A flat, mixed protein surface is an awkward thing to grip. This site on a RidA family protein offers a few greasy side chains, isoleucines above all, scattered among threonines, asparagines and glycines, with a histidine in a loop and an acidic residue on a helix. A binder has to cover the greasy spots without leaving the polar groups between them unsatisfied.

The binder here is a nanobody, whose three variable loops (CDR1, CDR2 and CDR3) do much of the contacting. Nothing described below has been made or tested in a laboratory: the structures are computed, and every effect on binding is a prediction.

Target, a RidA family protein from unclassified Acinetobacter: MTNLILNNTKNCPPPGGHYSHSCTAGHLIFISGQLPVTKEGLKLNNASFEEQTKQVLLNLDESLIGAGTTREMLVHVRVYVTNINQWSIFNDLYSKWLGEHRPARAVAAVSELHYGCSIEIEAVATI

Starting nanobody: EVQLVESGGGLVQAGGSLRLSCVASGITIENLAMAWYRQPPGNERDWVATIRGERLVYADSVKGRFTVSRDNAKNTLYLQMNSLEPEDTATYYCWDFDNEIWGQGTLVTVSS

The two are predicted to dock like this:
């Protein structure tokens, strides 16, 4: 039976529901969906898509660090956007952020995201 | 059969140093992914540092003060703790990601 480690960090907003920032199972770390919310709790739903994306990537970094890993160890990244026409803006910011590493990825449109946000990212990393 | 046993905890004054050991039996730790965690009194267990091969990653709160090392001949993982602060007071545990086992913990108390 796998022992689970629930990870939280003070560098992200406290979980807004019944979840942890991440969960470690064996060598894999499952990162909860990151929304464009600052660690102080400010929702960036009225900010530009670019600003929201940068905040989500920052939150993903902090969640990875808080779980004992880094972005270079990402395995799978799932991206939810409310407007698929912004795919290229996302990809440009994402590729600059990630550099040479090319983990598995999906980008899909959804009807809406919590707080009226434009982007959410969940991920799996390894240690 | 597989065990991790931490030792080296104790009472130390702020600014002091301490080295924790995690001795493994029933497994060989060379090349295993392992970590140190700590549980402050009355709080949840926090990640401290991870070693996988030559990759070392540290929590921000301990960077520059703590160092993880491995002695394969002694089958032992170490945590060297320097410049200790009262906030470092906790029970320290070693964790083996591959075999998914915890050690029993060793208490570190840092006095002001």
């Amino acid at each position: 039976m796998t022992n689970l480690i629930l990870n939280n960090t003070k560098n992200c907003p406290p979980p807004g529901g019944h979840y942890s920032h991440s969960c470690t199972a064996g060598h894999l770390i499952f990162i909860s969906g990151q929304l464009p919310v600052t660690k102080e709790g400010l929702k960036l739903n009225n900010a530009s898509f670019e600003e929201q994306t940068k905040q989500v990537l920052l939150n993903l970094d902090e969640s990875l660090i808080g779980a004992g890993t880094t972005r270079e160890m990402l395995v799978h990244v799932r991206v939810y956007v409310t407007n698929i026409n912004q795919w290229s803006i996302f990809n440009d910011l994402y590729s600059k952020w990630l550099g040479e590493h090319r983990p598995a990825r999906a980008v899909a449109a959804v009807s809406e995201l919590h707080y009226g946000c434009s982007i959410e990212i969940e991920a799996v990393a390894t240690i | 059969e597989v065990q991790l046993v931490e030792s080296g905890g104790g009472l130390v004054q702020a600014g002091g140093s301490l080295r924790l050991s995690c001795v493994a039996s029933g497994i060989t730790i060379e090349n295993l992914a392992m970590a140190w965690y700590r549980q402050p009194p009355g709080n949840e267990r926090d990640w401290v540092a991870t070693i996988r091969g030559e990759r070392l990653v540290y929590a921000d709160s301990v960077k520059g003060r703590f160092t993880v090392s491995r002695d394969n001949a002694k089958n032992t993982l170490y945590l060297q703790m320097n410049s200790l602060e009262p906030e470092d007071t906790a029970t320290y545990y070693c964790w083996d990601f591959d075999n998914e086992i915890w050690g029993q913990g060793t208490l570190v108390t840092v006095s002001s």

Residues are numbered sequentially along each chain, not by an antibody scheme. In the starting model, the binder's W95 and F97 in CDR3 pack on the target's I5 and on T24 and I127, respectively. Nearby, D98 hydrogen-bonds to H27, and the backbone of E100 to N3. From CDR2, R52 reaches the backbone of I127 and R55 reaches T70. One blemish is D60, a framework acid sitting close to the target's E62. This design is the first template.

### Variant 1: N31D and D98E

Can the binder take an extra acid in CDR1 (N31D) and a longer one in CDR3 (D98E)? The pair ranks lower than the template, which stays in place. Residue 31 has no steady target contact before or after. At 98, aspartate's hydrogen bond to H27 gives way to a glancing touch from glutamate, so the extra length probably suits this spot poorly.

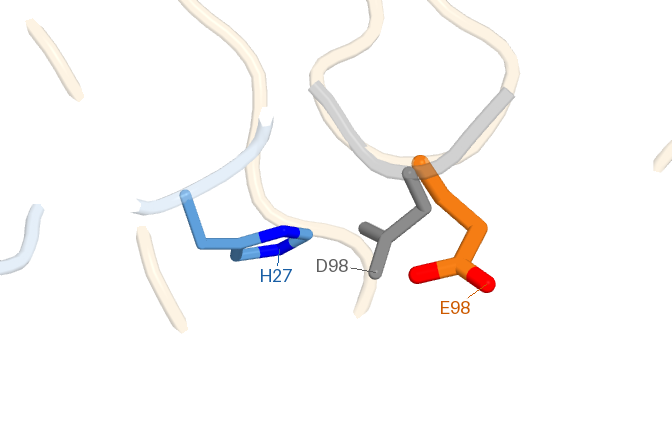
D98E beside the target's H27, with the old side chain in gray, the new one in orange and the target in blue. The close-ups each come from a single predicted structure, whose polar contacts are dashed; the text goes by what most predictions agree on, which may be fewer bonds.

### Variant 2: R55A and W95F

What if CDR2 gives up a long, charged side chain (R55A) while CDR3 trades one aromatic for a smaller one (W95F)? This too is predicted to be harmful, and the template is kept. F95 still packs on I5, and E100 picks up packing on G26. A55, however, reaches nothing, whereas R55 hydrogen-bonded to T70 and packed on M73. Alanine is too short and nonpolar to replace that, a likely part of the loss.

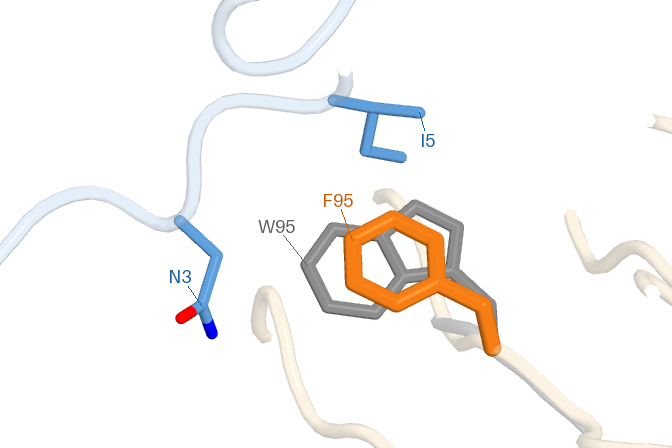
W95F beside the target's N3 and I5.

### Variant 3: A33P, V57L and E100S

Do three substitutions, one in each CDR, work together: A33P, V57L and E100S? They are predicted to be helpful, and the variant becomes the new template. P33 keeps the packing on I127 and adds H27. L57 brushes T69 and T70 as well as G68. S100 keeps the backbone hydrogen bond to N3 and now packs on T2. Each change brings some added contact, but the trio cannot be split to say which matters most.

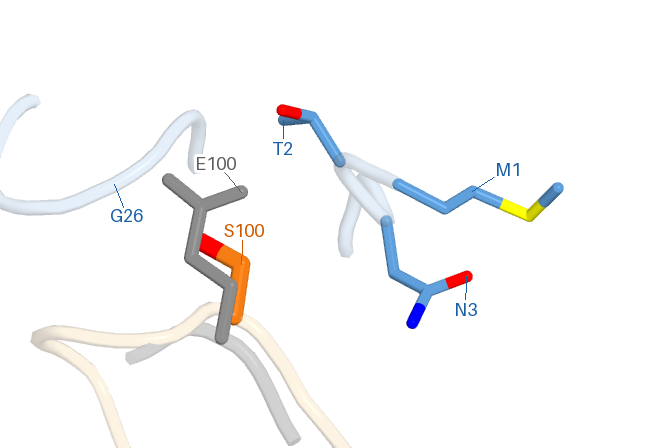
E100S beside the target's M1, T2, N3 and G26.

### Variant 4: R52I and L57G

Could CDR2 manage with a greasy residue at 52 (R52I) and no side chain at all at 57 (L57G)? The variant ranks lower, so the template is unchanged. I52 still packs on I127 but loses the hydrogen bond to its backbone, as isoleucine's side chain has no polar group to make one. R55 forms a bond to that same backbone instead, evidently without full compensation. G57 loses its light touches on G68, T69 and T70.

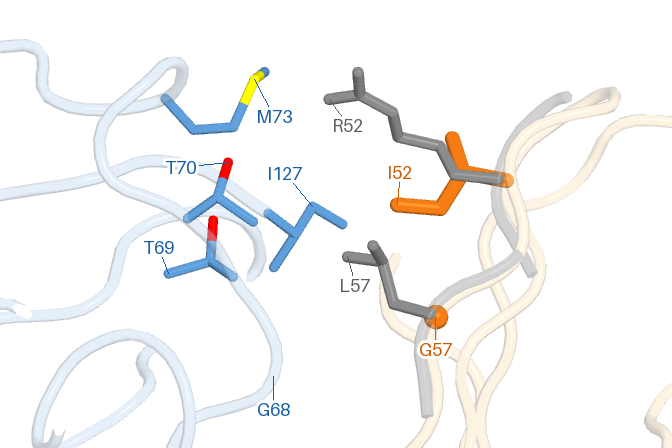
R52I and L57G beside the target's G68, T69, T70, M73 and I127.

### Variant 5: L57V, D98E and S100E

What happens when valine and glutamate return to 57 and 100 (L57V, S100E), with D98E added? The variant ranks far lower and is not carried forward. The contacts alone don't explain it. E98 holds the bond to H27, E100 adds a side-chain bond to the backbone of N3, V57 packs on G68, and D60 gains a bond to N11. The only listed loss is W95's packing on N3. An added cost from the extra negative charge at 100 is possible, but unproven.

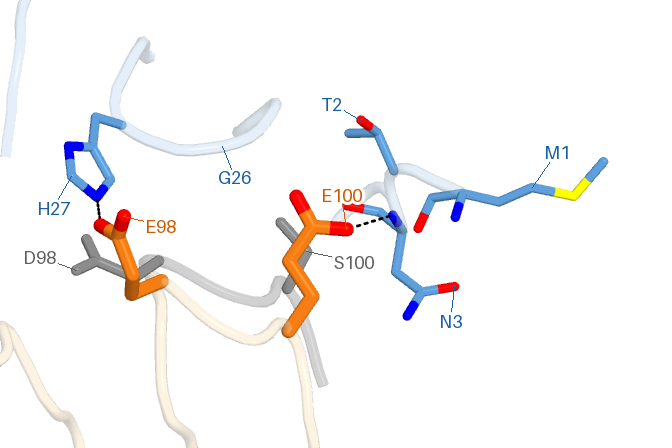
S100E and D98E beside the target's M1, T2, N3, G26 and H27.

### Variant 6: S100Q and I101D

Would a longer, uncharged polar residue at 100 (S100Q) do better, next to a new acid (I101D)? It ranks lower, and the template holds. Q100 keeps the backbone bond to N3, and its side chain bonds to the backbone of G26, but the packing on T2 disappears. F97 also loses its packing on T24. The bulkier glutamine may disturb its neighbors, though I101D, which only grazes N3, could share the blame.

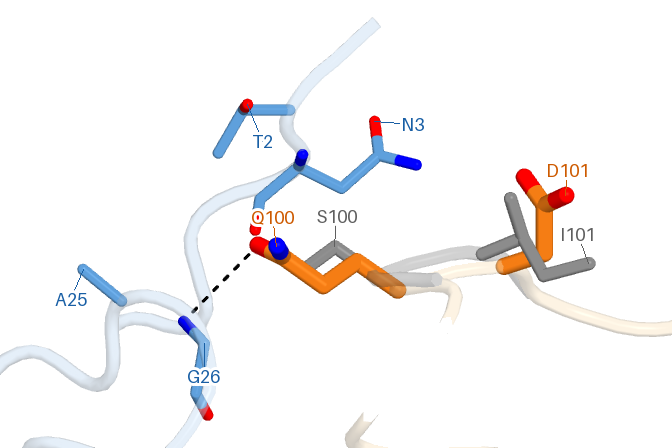
S100Q and I101D beside the target's T2, N3, A25 and G26.

### Variant 7: D98I and N99L

Can the tip of CDR3 turn greasy, with D98I and N99L? That is predicted to be very harmful, and the template remains. I98 makes no steady contact where D98 bonded to H27, and N99's faint touch on M1 vanishes as well. F97 gains packing on G26, which evidently does not make up for it. An isoleucine side chain cannot hydrogen-bond to the histidine, the simplest reading of the drop.

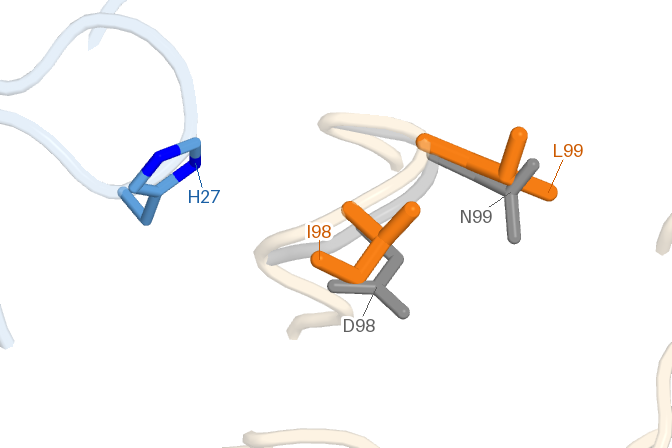
D98I and N99L beside the target's H27.

### Variant 8: L57T and F97T

Will threonine serve in two places at once, in CDR2 (L57T) and CDR3 (F97T)? The variant ranks far lower, leaving the template as it was. The model no longer settles on a trustworthy placement, so its new contacts cannot be read. In the template, F97 packs on T24 and I127. Threonine has no aromatic ring to cover them, which may be why the placement fails.

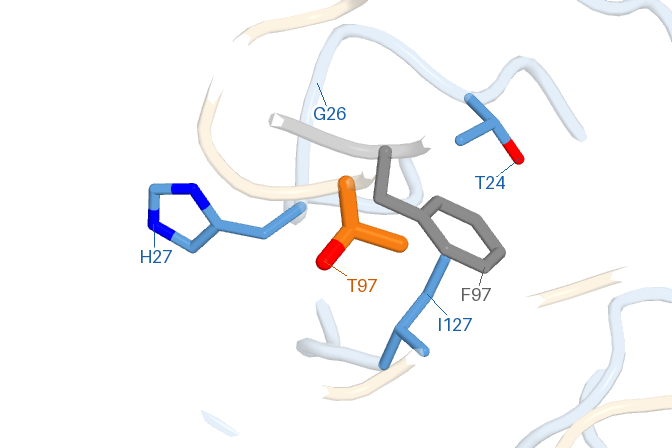
F97T beside the target's T24, G26, H27 and I127.

### Variant 9: D98N and S100D

Does the negative charge have to sit at 98, or can it move to 100, as in D98N with S100D? The swap is predicted to be very harmful, and the template stays. Again the binder has no reliable position on the target. The template's D98 bonds to H27, while S100 packs on T2 and bonds to N3 through its backbone. Asparagine is close to aspartate in size, so the missing charge at 98 is one suspect and the new one at 100 another.

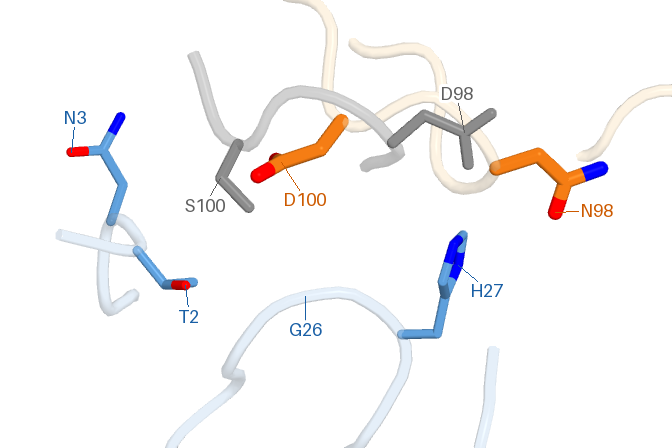
S100D and D98N beside the target's T2, N3, G26 and H27.

### Variant 10: L57V, F97M and S100R

Is a flexible greasy side chain (F97M) enough at 97, alongside L57V and a positive charge at 100 (S100R)? No: the variant ranks far lower and is dropped. The predicted complex is too uncertain to show what replaces the template's contacts. Methionine is greasy but not aromatic, which may count against it over T24 and I127, although the large, charged arginine is an equally fair suspect.

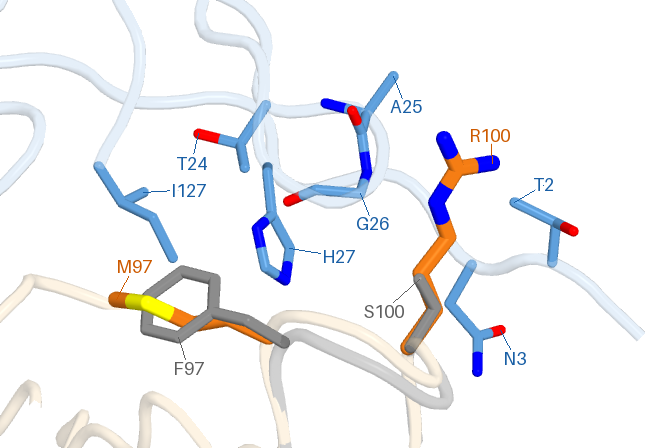
F97M and S100R, laid onto the earlier design's pose, beside the target's T2, N3, T24, A25, G26, H27 and I127.

### Variant 11: T50S and F97S

How small can these residues get, with T50S in CDR2 and F97S in CDR3? This pair is predicted to be very harmful, so nothing changes in the template. The modelled binding position is once more unreliable. T50 only grazes G68 in the template, whereas F97 packs on two residues. Serine is far too small to fill the space of a phenylalanine, the likelier source of trouble.

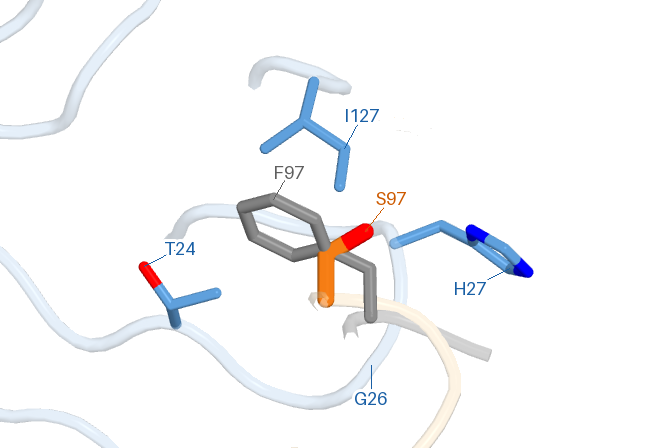
F97S beside the target's T24, G26, H27 and I127.

### Variant 12: L32I and L56I

Can two leucines that never touch the target matter, when L32I and L56I only rearrange the same atoms? The variant ranks higher and becomes the new template. Neither isoleucine makes a steady target contact. The listed gain is elsewhere, in a hydrogen bond from the framework residue Y37 to N7. The substitutions may act indirectly, through the binder's own packing, but the contacts don't show how.

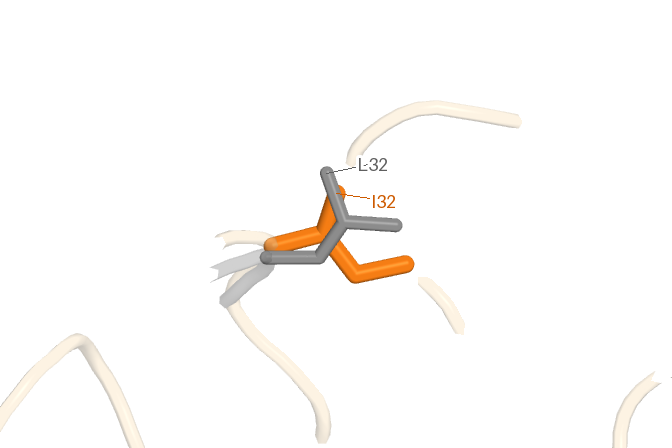
L32I, with no target residue close enough to be drawn.

### Variant 13: L57I and D98Y

Could a branched residue at 57 (L57I) and a large aromatic at 98 (D98Y) widen the contact? The variant ranks far lower, and the template stands. I57 packs on G68 and T69, slightly more than L57 did. Y98, though, makes no steady contact, so the bond to H27 is gone. P33's packing on H27 and Y37's bond to N7 go too, despite a new bond from S100 to the backbone of G26. Tyrosine's bulk is probably a poor fit for aspartate's place.

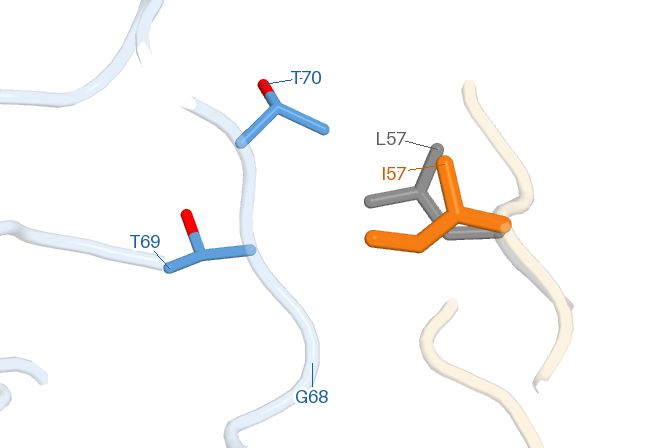
L57I beside the target's G68, T69 and T70.

### Variant 14: T50L, W95F and D98S

What if T50L adds grease to CDR2 while W95F and D98S trim CDR3? That combination is predicted to be very harmful, and the template is retained. No dependable placement emerges. The template's W95 packs on N3 and I5, and its D98 bonds to H27. Serine is polar but shorter than aspartate and uncharged, so a weakened hold on H27 is plausible, with the other two substitutions also in play.

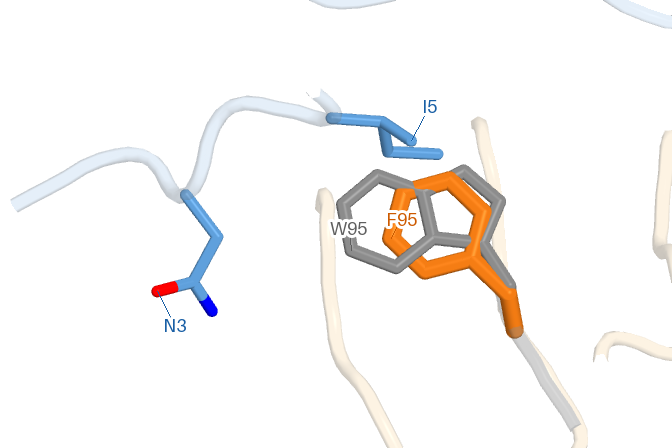
W95F, laid onto the earlier design's pose, beside the target's N3 and I5.

### Variant 15: F97K and S100L

Does CDR3 tolerate a swap in character, with a charge at 97 (F97K) and grease at 100 (S100L)? It ranks far lower, and the template is untouched. The model cannot place this binder with confidence. F97 covers T24 and I127 in the template, and a charged lysine is costly to bury against a greasy residue such as I127. S100L may add to the harm.

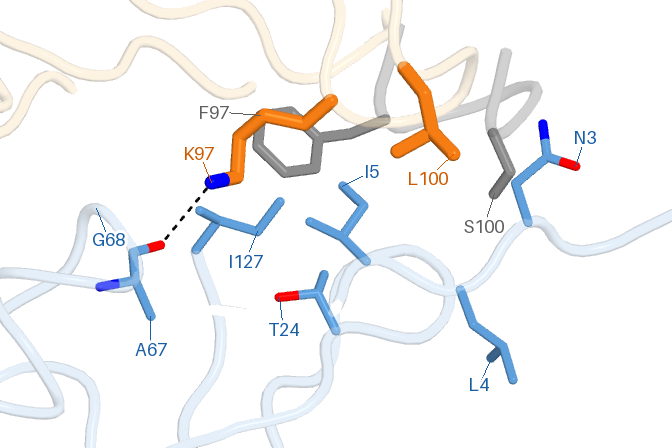
F97K and S100L beside the target's N3, L4, I5, T24, A67, G68 and I127.

### Variant 16: R52V and F97V

Can valine stand in for both residues that meet I127, through R52V and F97V? The pair is predicted to be very harmful, and the template carries on. The resulting pose is not one to trust. In the template, R52 both packs on I127 and bonds to its backbone, while F97 packs on it from CDR3. Valine offers neither a polar group at 52 nor a ring at 97, a double loss that may explain the fall.

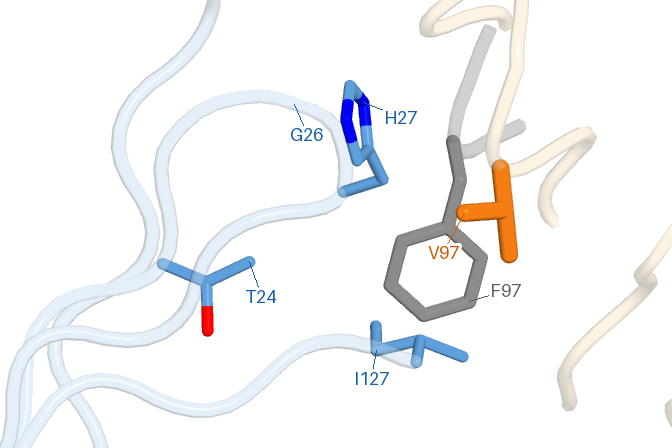
F97V beside the target's T24, G26, H27 and I127.

### Variant 17: T50S, L57E and F97I

Is isoleucine, greasy and larger than valine, acceptable at 97 (F97I), with T50S and L57E in CDR2? The variant ranks far lower and is set aside. Its position on the target is left unresolved. Isoleucine matches phenylalanine in greasiness but not in aromaticity, which may matter here. L57E also puts a charge where L57 packs on T69, so the fault cannot be pinned on one residue.

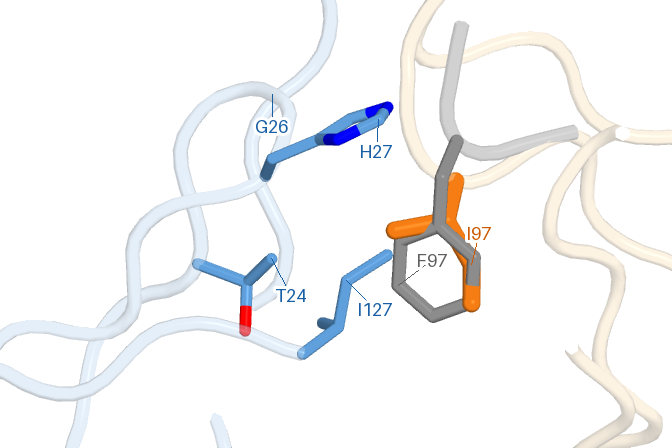
F97I, laid onto the earlier design's pose, beside the target's T24, G26, H27 and I127.

### Variant 18: P33Y and L57I

Would a large aromatic in CDR1 (P33Y) grip better, paired with L57I? It is predicted to be very harmful, and the template stays. Y33 packs on the same H27 and I127 as P33, and R52 gains packing on M73. Against that, I57 only skims G68 and T70, and Y37 loses its bond to N7. Tyrosine's extra bulk may shift the fit, but these modest losses hardly account for so large a drop.

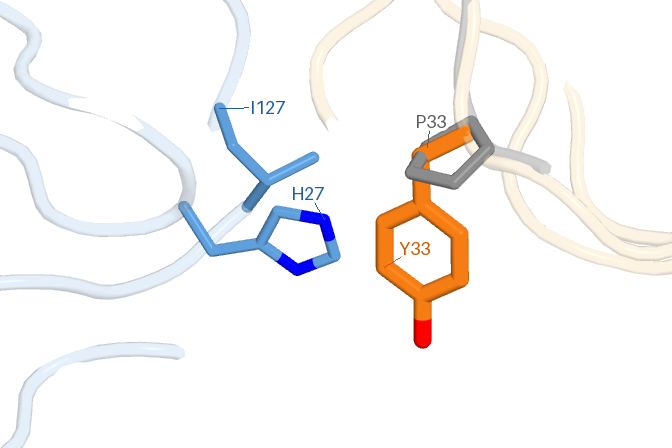
P33Y beside the target's H27 and I127.

### Variant 19: R52K and F97Y

What if both residues at I127 change but keep their character, as R52K and F97Y do? The variant ranks higher and is the new template. K52 still packs on I127 and bonds to its backbone, and Y97 still packs on T24 and I127. The positive charge and the aromatic ring are both preserved, which fits the result. The listed contacts are the same as before, so they don't show where the gain comes from.

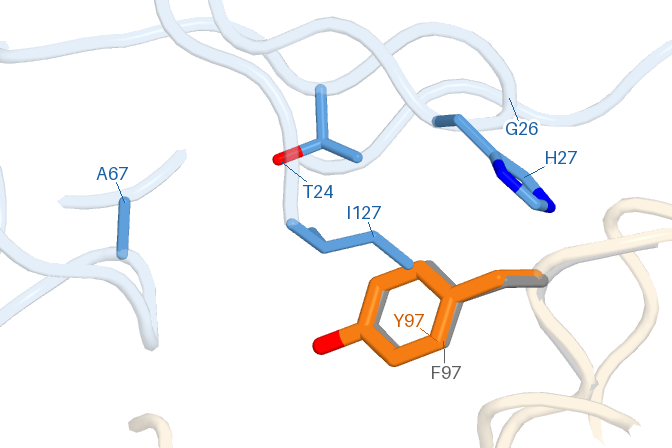
F97Y beside the target's T24, G26, H27, A67 and I127.

This last variant is the best design overall, and it ranks far higher than the starting nanobody. It carries L32I, A33P, R52K, L56I, V57L, F97Y and E100S.

Final nanobody: EVQLVESGGGLVQAGGSLRLSCVASGITIENIPMAWYRQPPGNERDWVATIKGERILYADSVKGRFTVSRDNAKNTLYLQMNSLEPEDTATYYCWDYDNSIWGQGTLVTVSS

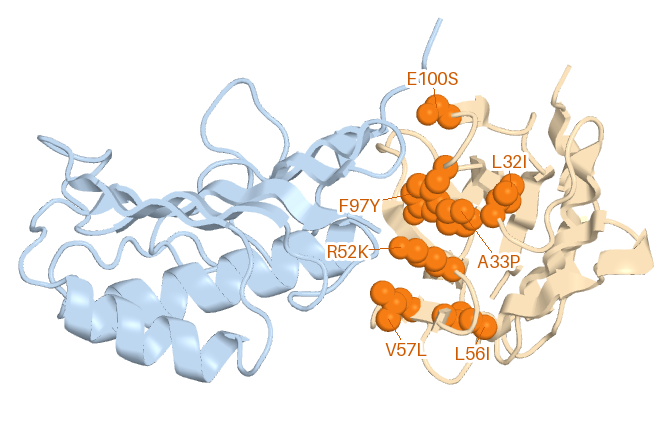
The whole final complex, with the target in pale blue, the binder in pale orange and the side chains that differ from the start as orange spheres.

### What this target wants from a binder

The predictions favor an aromatic residue at 97, over T24 and I127. Phenylalanine and tyrosine both work there, while every variant with a small, aliphatic or charged residue ranks far lower, always with other substitutions present. Tryptophan at 95 covers I5 and N3; phenylalanine appears there only in losing combinations.

At 98 they favor aspartate, facing H27. Glutamate, asparagine, serine, isoleucine and tyrosine all come with lower rankings, though never alone. At 52, a long, positively charged side chain that can both pack on I127 and bond to its backbone looks best: arginine and lysine serve, isoleucine and valine do not.

Position 100 seems to want something small and uncharged. Serine is in the best design, and its backbone meets N3, while larger or charged replacements sit in variants that rank lower. Leucine at 57, near T69 and T70, and proline at 33, against H27 and I127, are likewise favored, with the same caution about shared credit. Keeping R55 also looks prudent, given its contacts with T70 and M73 at the start.

The things to avoid are a greasy or bulky residue facing H27, a charge or a small side chain at 97, and added acids in CDR3. One weakness remains: D60 still sits near the target's E62, like charge against like, and no variant here tests a change to it.